# Minibinder variants against an ArpU family transcriptional regulator

The site on this Leuconostoc ArpU family transcriptional regulator poses a problem of mixed chemistry. Lysines and arginines surround a small hydrophobic patch, with acidic residues to one side. A binder has to cover the nonpolar surface while offering partners to the charges it shields from water.

Target sequence: MQIVTYDIDKKEVKHFLQQLPKIAIVAHINLANQQLSSRTLSDMPVNSNNRNTTLDMLDRTMEARNVISRVIEALEHMPHDSYKNIIKLRYLYELSYENIGDQLAISSRHVIRLIQDKALKKFALAYGMFD

Starting design, an 88-residue minibinder: SPEEFLKKLPKDDPRENRRALNAVHREIDKIIDILFDMTEDINSGDLSGEEVEEFERTIEELDKILDELDAIRREIKRRLRIIREENQ

In silico complex, binder last:
Amino acid sequence: MQIVTYDIDKKEVKHFLQQLPKIAIVAHINLANQQLSSRTLSDMPVNSNNRNTTLDMLDRTMEARNVISRVIEALEHMPHDSYKNIIKLRYLYELSYENIGDQLAISSRHVIRLIQDKALKKFALAYGMFD
Amino acid sequence: SPEEFLKKLPKDDPRENRRALNAVHREIDKIIDILFDMTEDINSGDLSGEEVEEFERTIEELDKILDELDAIRREIKRRLRIIREENQ
Repeated sequence: MQIVTYDIDKKEVKHFLQQLPKIAIVAHINLANQQLSSRTLSDMPVNSNNRNTTLDMLDRTMEARNVISRVIEALEHMPHDSYKNIIKLRYLYELSYENIGDQLAISSRHVIRLIQDKALKKFALAYGMFD
Repeated sequence: SPEEFLKKLPKDDPRENRRALNAVHREIDKIIDILFDMTEDINSGDLSGEEVEEFERTIEELDKILDELDAIRREIKRRLRIIREENQ
């Protein structure tokens, strides 16, 4: 039996996830909002009443919102709650590895191993970040 | 050194020890993320043998720094526990 494998660059996935707080600022989204969902994001209005807002600024805001929406959708479709929750805690809520371990009642070393060995790959598969 | 850092930190000041603990967590996480990137680069097969040796030396240096930060973190956490118990 042949198992299908994907070539995933975990360093690239980590660096992308590390940019989410900056992208959320451009998108005017609070990543720490626990009611955040793909539906909620699709219904958000764009503020176009600012005199200094250009079509280019609106385009960048919409592109940032589309990235965040795609991330949230990928998280919603991840098959294991534990991997999804660790990604959220680390990259959306920006908790330290130590504080994540405290919250999940596991060691920080175990948190790091779960992220580096498994959660990044699972996120990449759900998001479509592979060769 | 851990001893020099801890001597500058007032032993019974919860605000300063909590601020220091947060800074130590940030430095530990920063080093862990650097070590991950270096390990991925080594495993990629794109580095020369000389580059791998240089990365491995840097990894050893960062591991020593992590040991020192862990010692500082453990002592700060111990201080904060004692302060909480004395304030009950």

The binder's second helix supplies most of the interface, while Arg73 and Lys77 on its third helix pair with target Glu98. All structures and outcomes here come from computed models, not from measurement. Each design is made from the current lead and compared with it, beginning with the starting design.

## 1. D29Q

The predicted effect of D29Q is much weaker binding. Binder Asp29 forms a salt bridge with target Arg90, rests against Ser96 and Tyr97, and hydrogen-bonds to the Tyr97 backbone. Glutamine is neutral and longer, so it presumably loses both the charge pairing and the close fit. The variant cannot be placed reliably, and the lead stands.

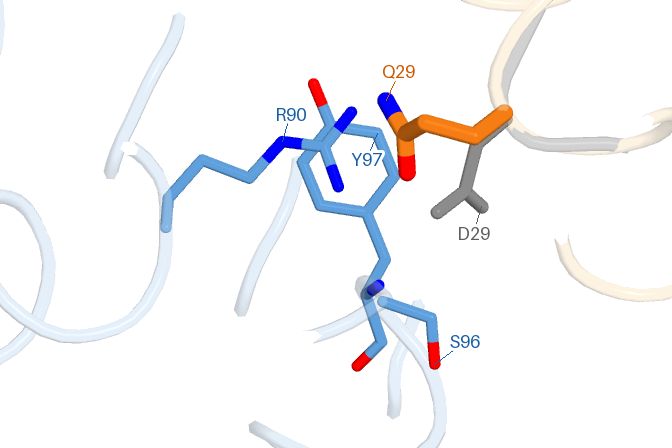
D29Q overlaid on the lead's pose, with the old side chain gray, the new one orange, and target Arg90, Ser96 and Tyr97 blue. The close-ups each come from a single predicted structure, whose polar contacts are dashed; the text counts only contacts that most of the models share.

## 2. D41Y

D41Y is expected to impair binding severely. Binder Asp41, late in helix 2, pairs with target Lys11. Tyrosine replaces that charge with a bulky neutral ring, and no dependable complex emerges, suggesting that even this outlying position matters. Asp41 stays.

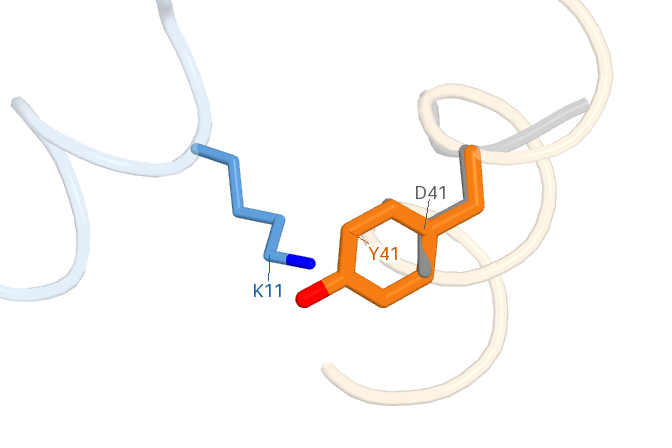
D41Y overlaid on the lead's pose beside target Lys11.

## 3. I32L/D37K

Model output for I32L/D37K: greatly impaired binding. Binder Ile32 sits against target Tyr97 and Ile112, while binder Asp37 touches Lys11, pairs with Lys14 and hydrogen-bonds to His15. The variant's contacts are uncertain. A new lysine among target lysines plausibly causes repulsion, but this design cannot separate the mutations, and the pair is dropped.

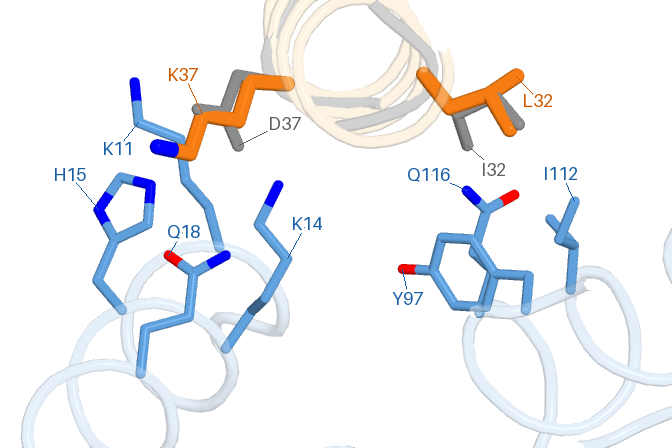
I32L/D37K overlaid on the lead's pose near target Lys11, Lys14, His15, Tyr97 and Ile112.

## 4. I32V/E40F

The I32V/E40F variant is predicted to bind far worse. Valine shortens the side chain facing target Tyr97 and Ile112, and phenylalanine replaces a glutamate that only grazes target Lys10. Looser packing or lost charge could be responsible; without a trustworthy pose, the cause stays open. The lead is unchanged.

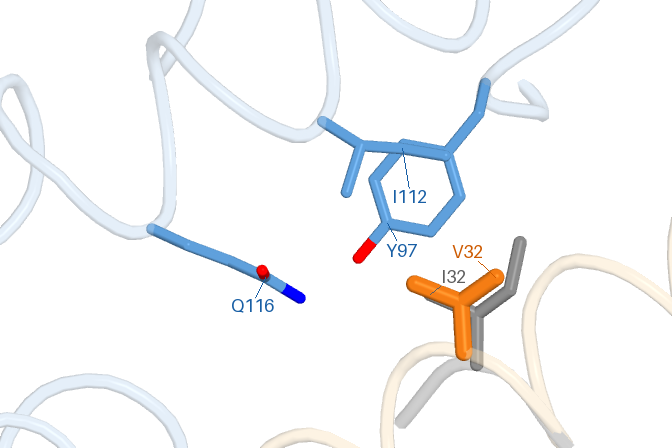
I32V overlaid on the lead's pose near target Tyr97, Ile112 and Gln116.

## 5. D33H/F36I

The computed effect of D33H/F36I is a steep loss of binding. Binder Asp33 pairs with target Arg90 and hydrogen-bonds with Lys14, Gln18 and Tyr97. Binder Phe36 lies among target Lys10, Lys14, Gln116 and Leu120. Histidine lacks the negative charge and isoleucine the broad ring, so either may explain the poorly defined complex. Neither is kept.

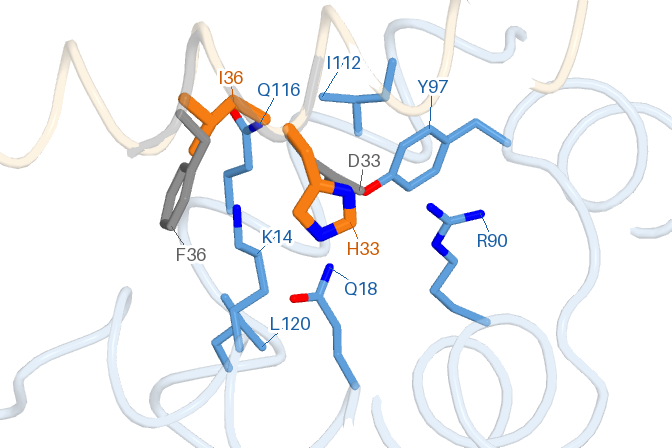
D33H/F36I overlaid on the lead's pose near target Lys14, Gln18, Arg90, Tyr97, Gln116 and Leu120.

## 6. F36W/E40Y

F36W/E40Y is predicted to impair binding. Tryptophan keeps binder position 36 aromatic but may crowd target Gln116 and Leu120, while tyrosine removes an acid near target Lys10. The new contacts are too uncertain to assign the loss to either, and the lead holds.

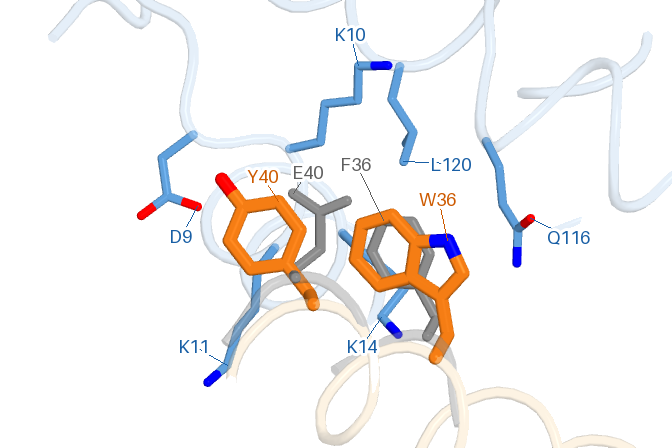
F36W/E40Y with target Lys10, Lys11, Lys14, Gln116 and Leu120.

## 7. D33E

Model output for D33E: sharply impaired binding. Glutamate preserves the charge of binder Asp33 and adds just a methylene, yet the binder loses its well-defined placement. The polar network with target Gln18, Arg90 and Tyr97 apparently depends on reach as well as charge. Asp33 remains.

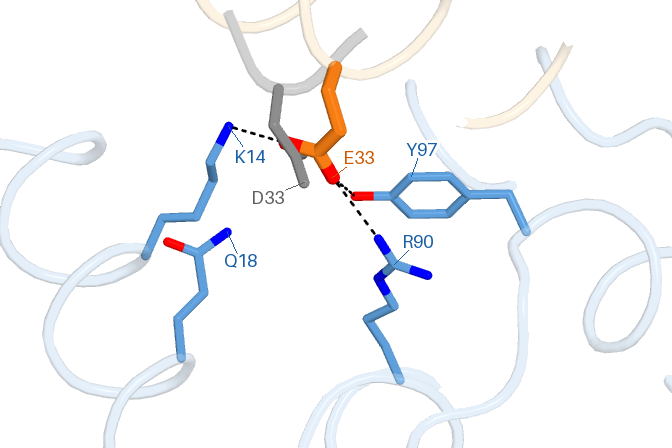
D33E with target Lys14, Gln18, Arg90 and Tyr97.

## 8. T58S/D70E

The T58S/D70E variant is predicted to bind better. Neither Thr58 nor Asp70, both on binder helix 3, contacts the target consistently, and nor does Ser58. Glu70, however, forms a salt bridge with target Arg109. Its longer reach is a plausible explanation, although T58S may contribute. This design becomes the current lead.

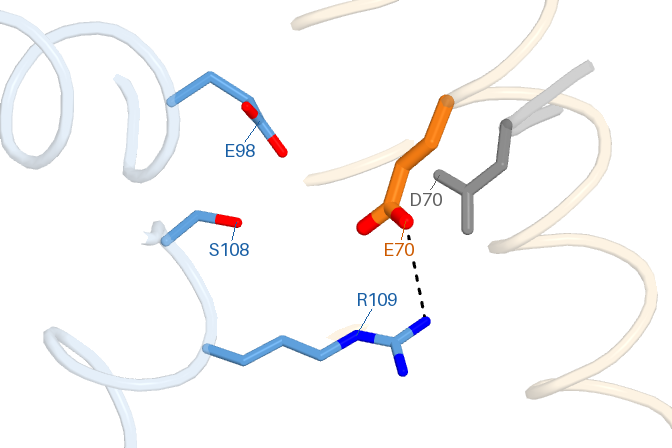
D70E with target Glu98, Ser108 and Arg109.

## 9. E70Y

The expected effect of E70Y is far weaker binding. Tyrosine cannot reproduce the salt bridge from binder Glu70 to target Arg109, and the variant has no convincing pose. Lost charge, added bulk or both may be to blame. Glu70 is retained.

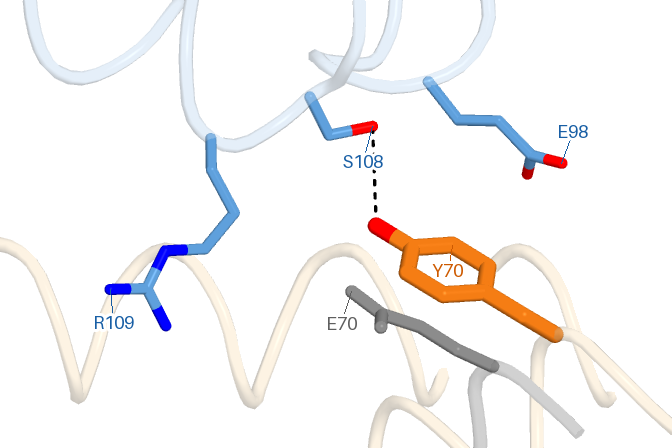
E70Y with target Glu98, Ser108 and Arg109.

## 10. D37E/E40S

D37E/E40S is predicted to weaken binding greatly. In the current lead, binder Asp37 engages target Lys11, Lys14 and His15, and binder Glu40 now pairs with Lys10. A longer acid at 37 may be misaligned, and serine at 40 gives up the charge. The geometry is unresolved, and both mutations are set aside.

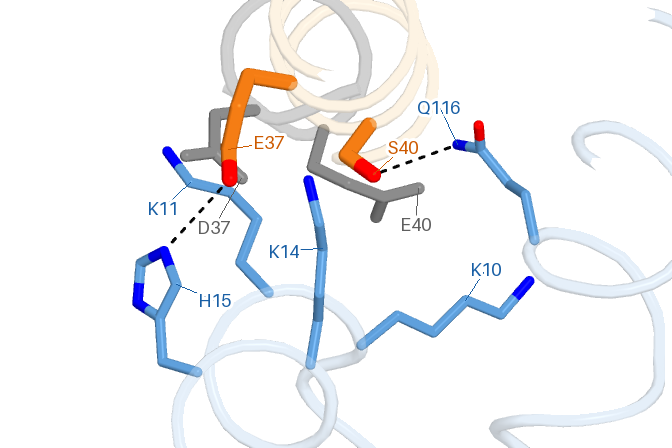
D37E/E40S with target Lys10, Lys11, Lys14, His15 and Gln116.

## 11. K8R/D29A

Model output for K8R/D29A: heavily impaired binding. Lys8, on binder helix 1, has no lasting target contact. Alanine at 29 removes the carboxylate facing target Arg90 and the Tyr97 backbone. No reliable pose results, but D29Q makes position 29 the likelier cause. The lead stands.

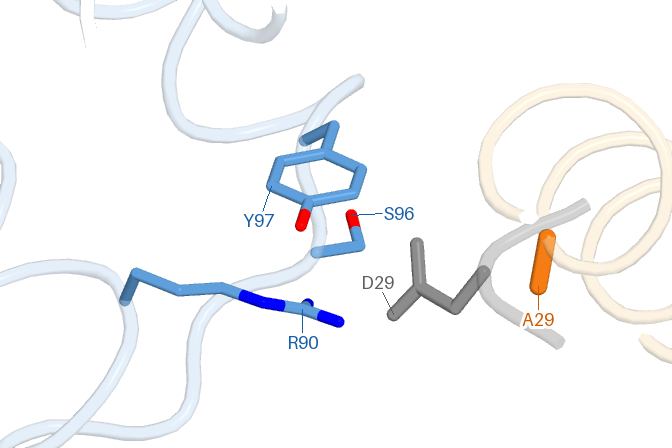
D29A with target Arg90, Ser96 and Tyr97.

## 12. R15E/E56K

The R15E/E56K variant is expected to bind the target better. Binder positions 15, on helix 2, and 56, on helix 3, make no consistent target contact before or after these charge reversals, so the contacts do not explain the gain. Both mutations join T58S/D70E in the current lead.

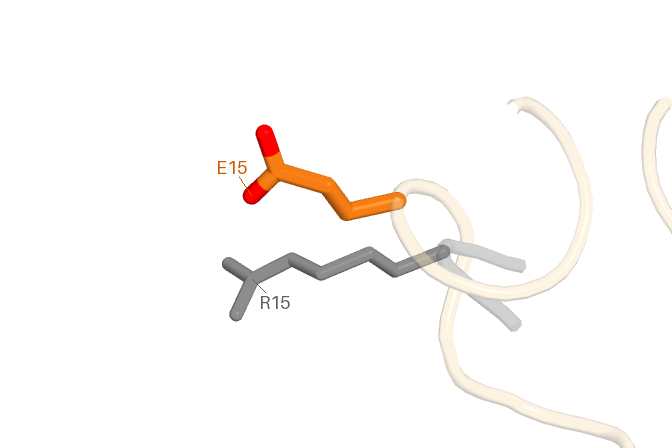
R15E, with no target residue near enough to draw.

## 13. F36Q/E40R

The predicted effect of F36Q/E40R is much weaker binding. Binder Phe36 now also touches target Lys11 and Ile112, while binder Glu40 pairs with Lys10, leans on Lys11 and hydrogen-bonds to Gln116. Glutamine offers less nonpolar surface, and arginine brings positive charge toward lysines. Either could account for the uncertain placement, and neither is kept.

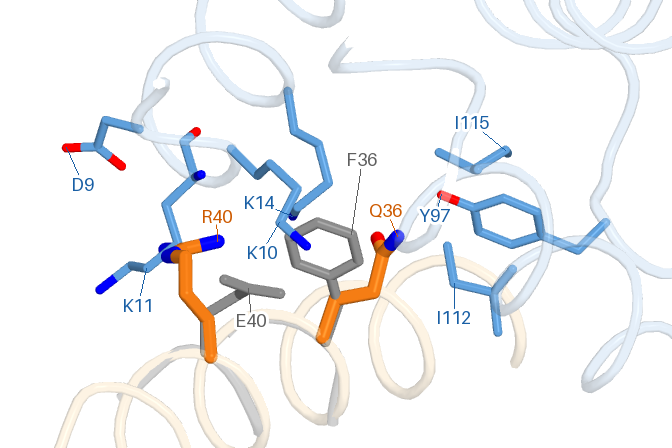
F36Q/E40R overlaid on the lead's pose near target Lys10, Lys11, Lys14, Tyr97 and Ile112.

## 14. E40F

E40F is expected to impair binding badly. Phenylalanine can neither pair with target Lys10 nor replace the hydrogen bond to Gln116, and the complex becomes ill defined. This single mutation suggests that losing binder Glu40 also contributes to the earlier double mutants' losses. Glu40 stays.

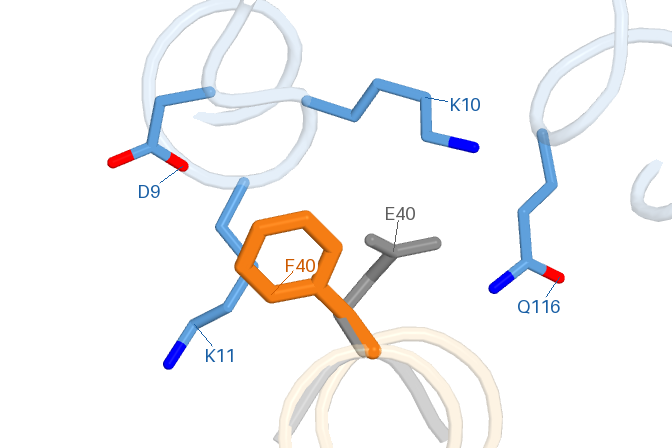
E40F overlaid on the lead's pose near target Asp9, Lys10, Lys11 and Gln116.

## 15. D29T

Model output for D29T: strongly impaired binding. Threonine is close to aspartate in size, but it is branched and cannot form the salt bridge to target Arg90. As with glutamine and alanine here, no credible pose appears, which points to a need for the carboxylate. The lead is unchanged.

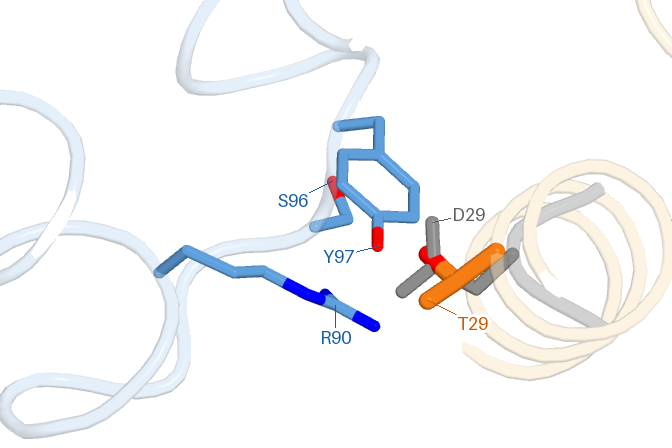
D29T overlaid on the lead's pose near target Arg90, Ser96 and Tyr97.

## 16. I32L

The I32L variant is predicted to bind far better. Binder Leu32 keeps the contacts with target Tyr97 and Ile112 and extends to Ser108 and Arg109. Moving the branch one carbon outward seems to fill this patch more fully. Target Gln116 also gains a backbone hydrogen bond with binder Phe36 and contact with binder Thr39, although binder Glu40 loses its salt bridge to Lys10. I32L is carried forward, and its result implicates D37K in design 3, though that design has a different parent.

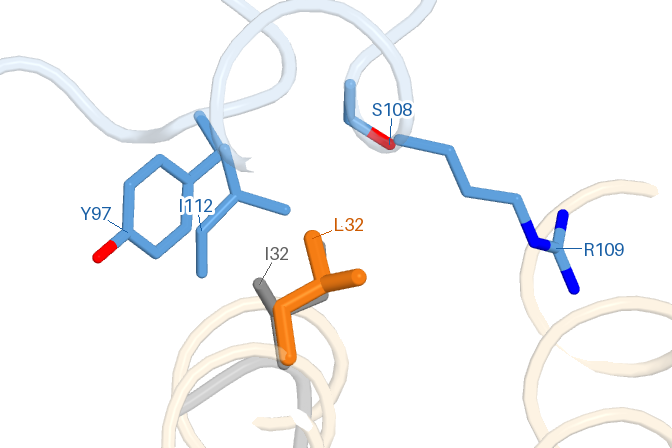
I32L with target Tyr97, Ser108, Arg109 and Ile112.

## The best design and what the target wants

The best design carries R15E/I32L/E56K/T58S/D70E. It is predicted to bind far better than the starting design, with a confidently modelled interface.

Final sequence: SPEEFLKKLPKDDPEENRRALNAVHREIDKILDILFDMTEDINSGDLSGEEVEEFKRSIEELDKILDELEAIRREIKRRLRIIREENQ

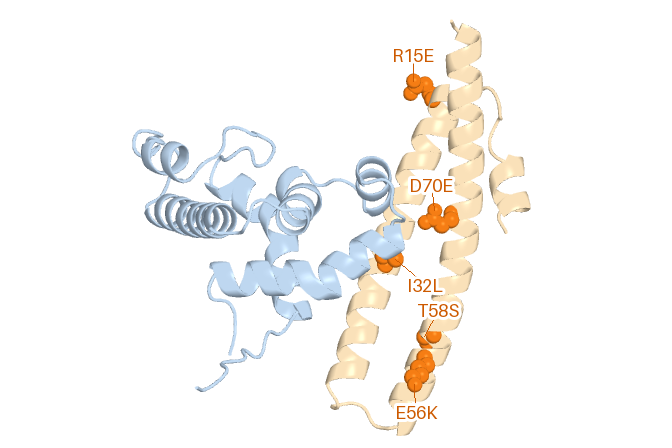
The final complex, with the target pale blue, the binder pale orange and side chains that differ from the start as orange spheres.

The predictions favor an acidic face on binder helix 2. Asp29 and Asp33 meet target Arg90 and Tyr97, Asp37 pairs with target Lys14, Glu40 lies against target Lys10 and Gln116, and Asp41 pairs with target Lys11. Among these acids, the preferred hydrophobic residues are leucine at 32, against target Tyr97 and Ile112, and phenylalanine at 36, between the target's lysines and Leu120.

On helix 3, the models place acids near target Arg109 and bases, binder Arg73 and Lys77, near target Glu98 and Asp102. Glutamate is the favored residue of those tried at binder position 70, but its role is unsettled: in the final complex it sits near the like-charged target Glu98, while binder Asp63 and Asp67 pair with Arg109. Binder Glu15 and Lys56 are favored together for reasons the interface does not reveal.

The predictions argue against neutral replacements at 29, a longer acid at 33, and aromatic rings in place of the acids at 40, 41 or 70. Less directly, since the evidence comes from double mutants, they also discourage replacing Phe36 or pointing positive charge at the target's lysines.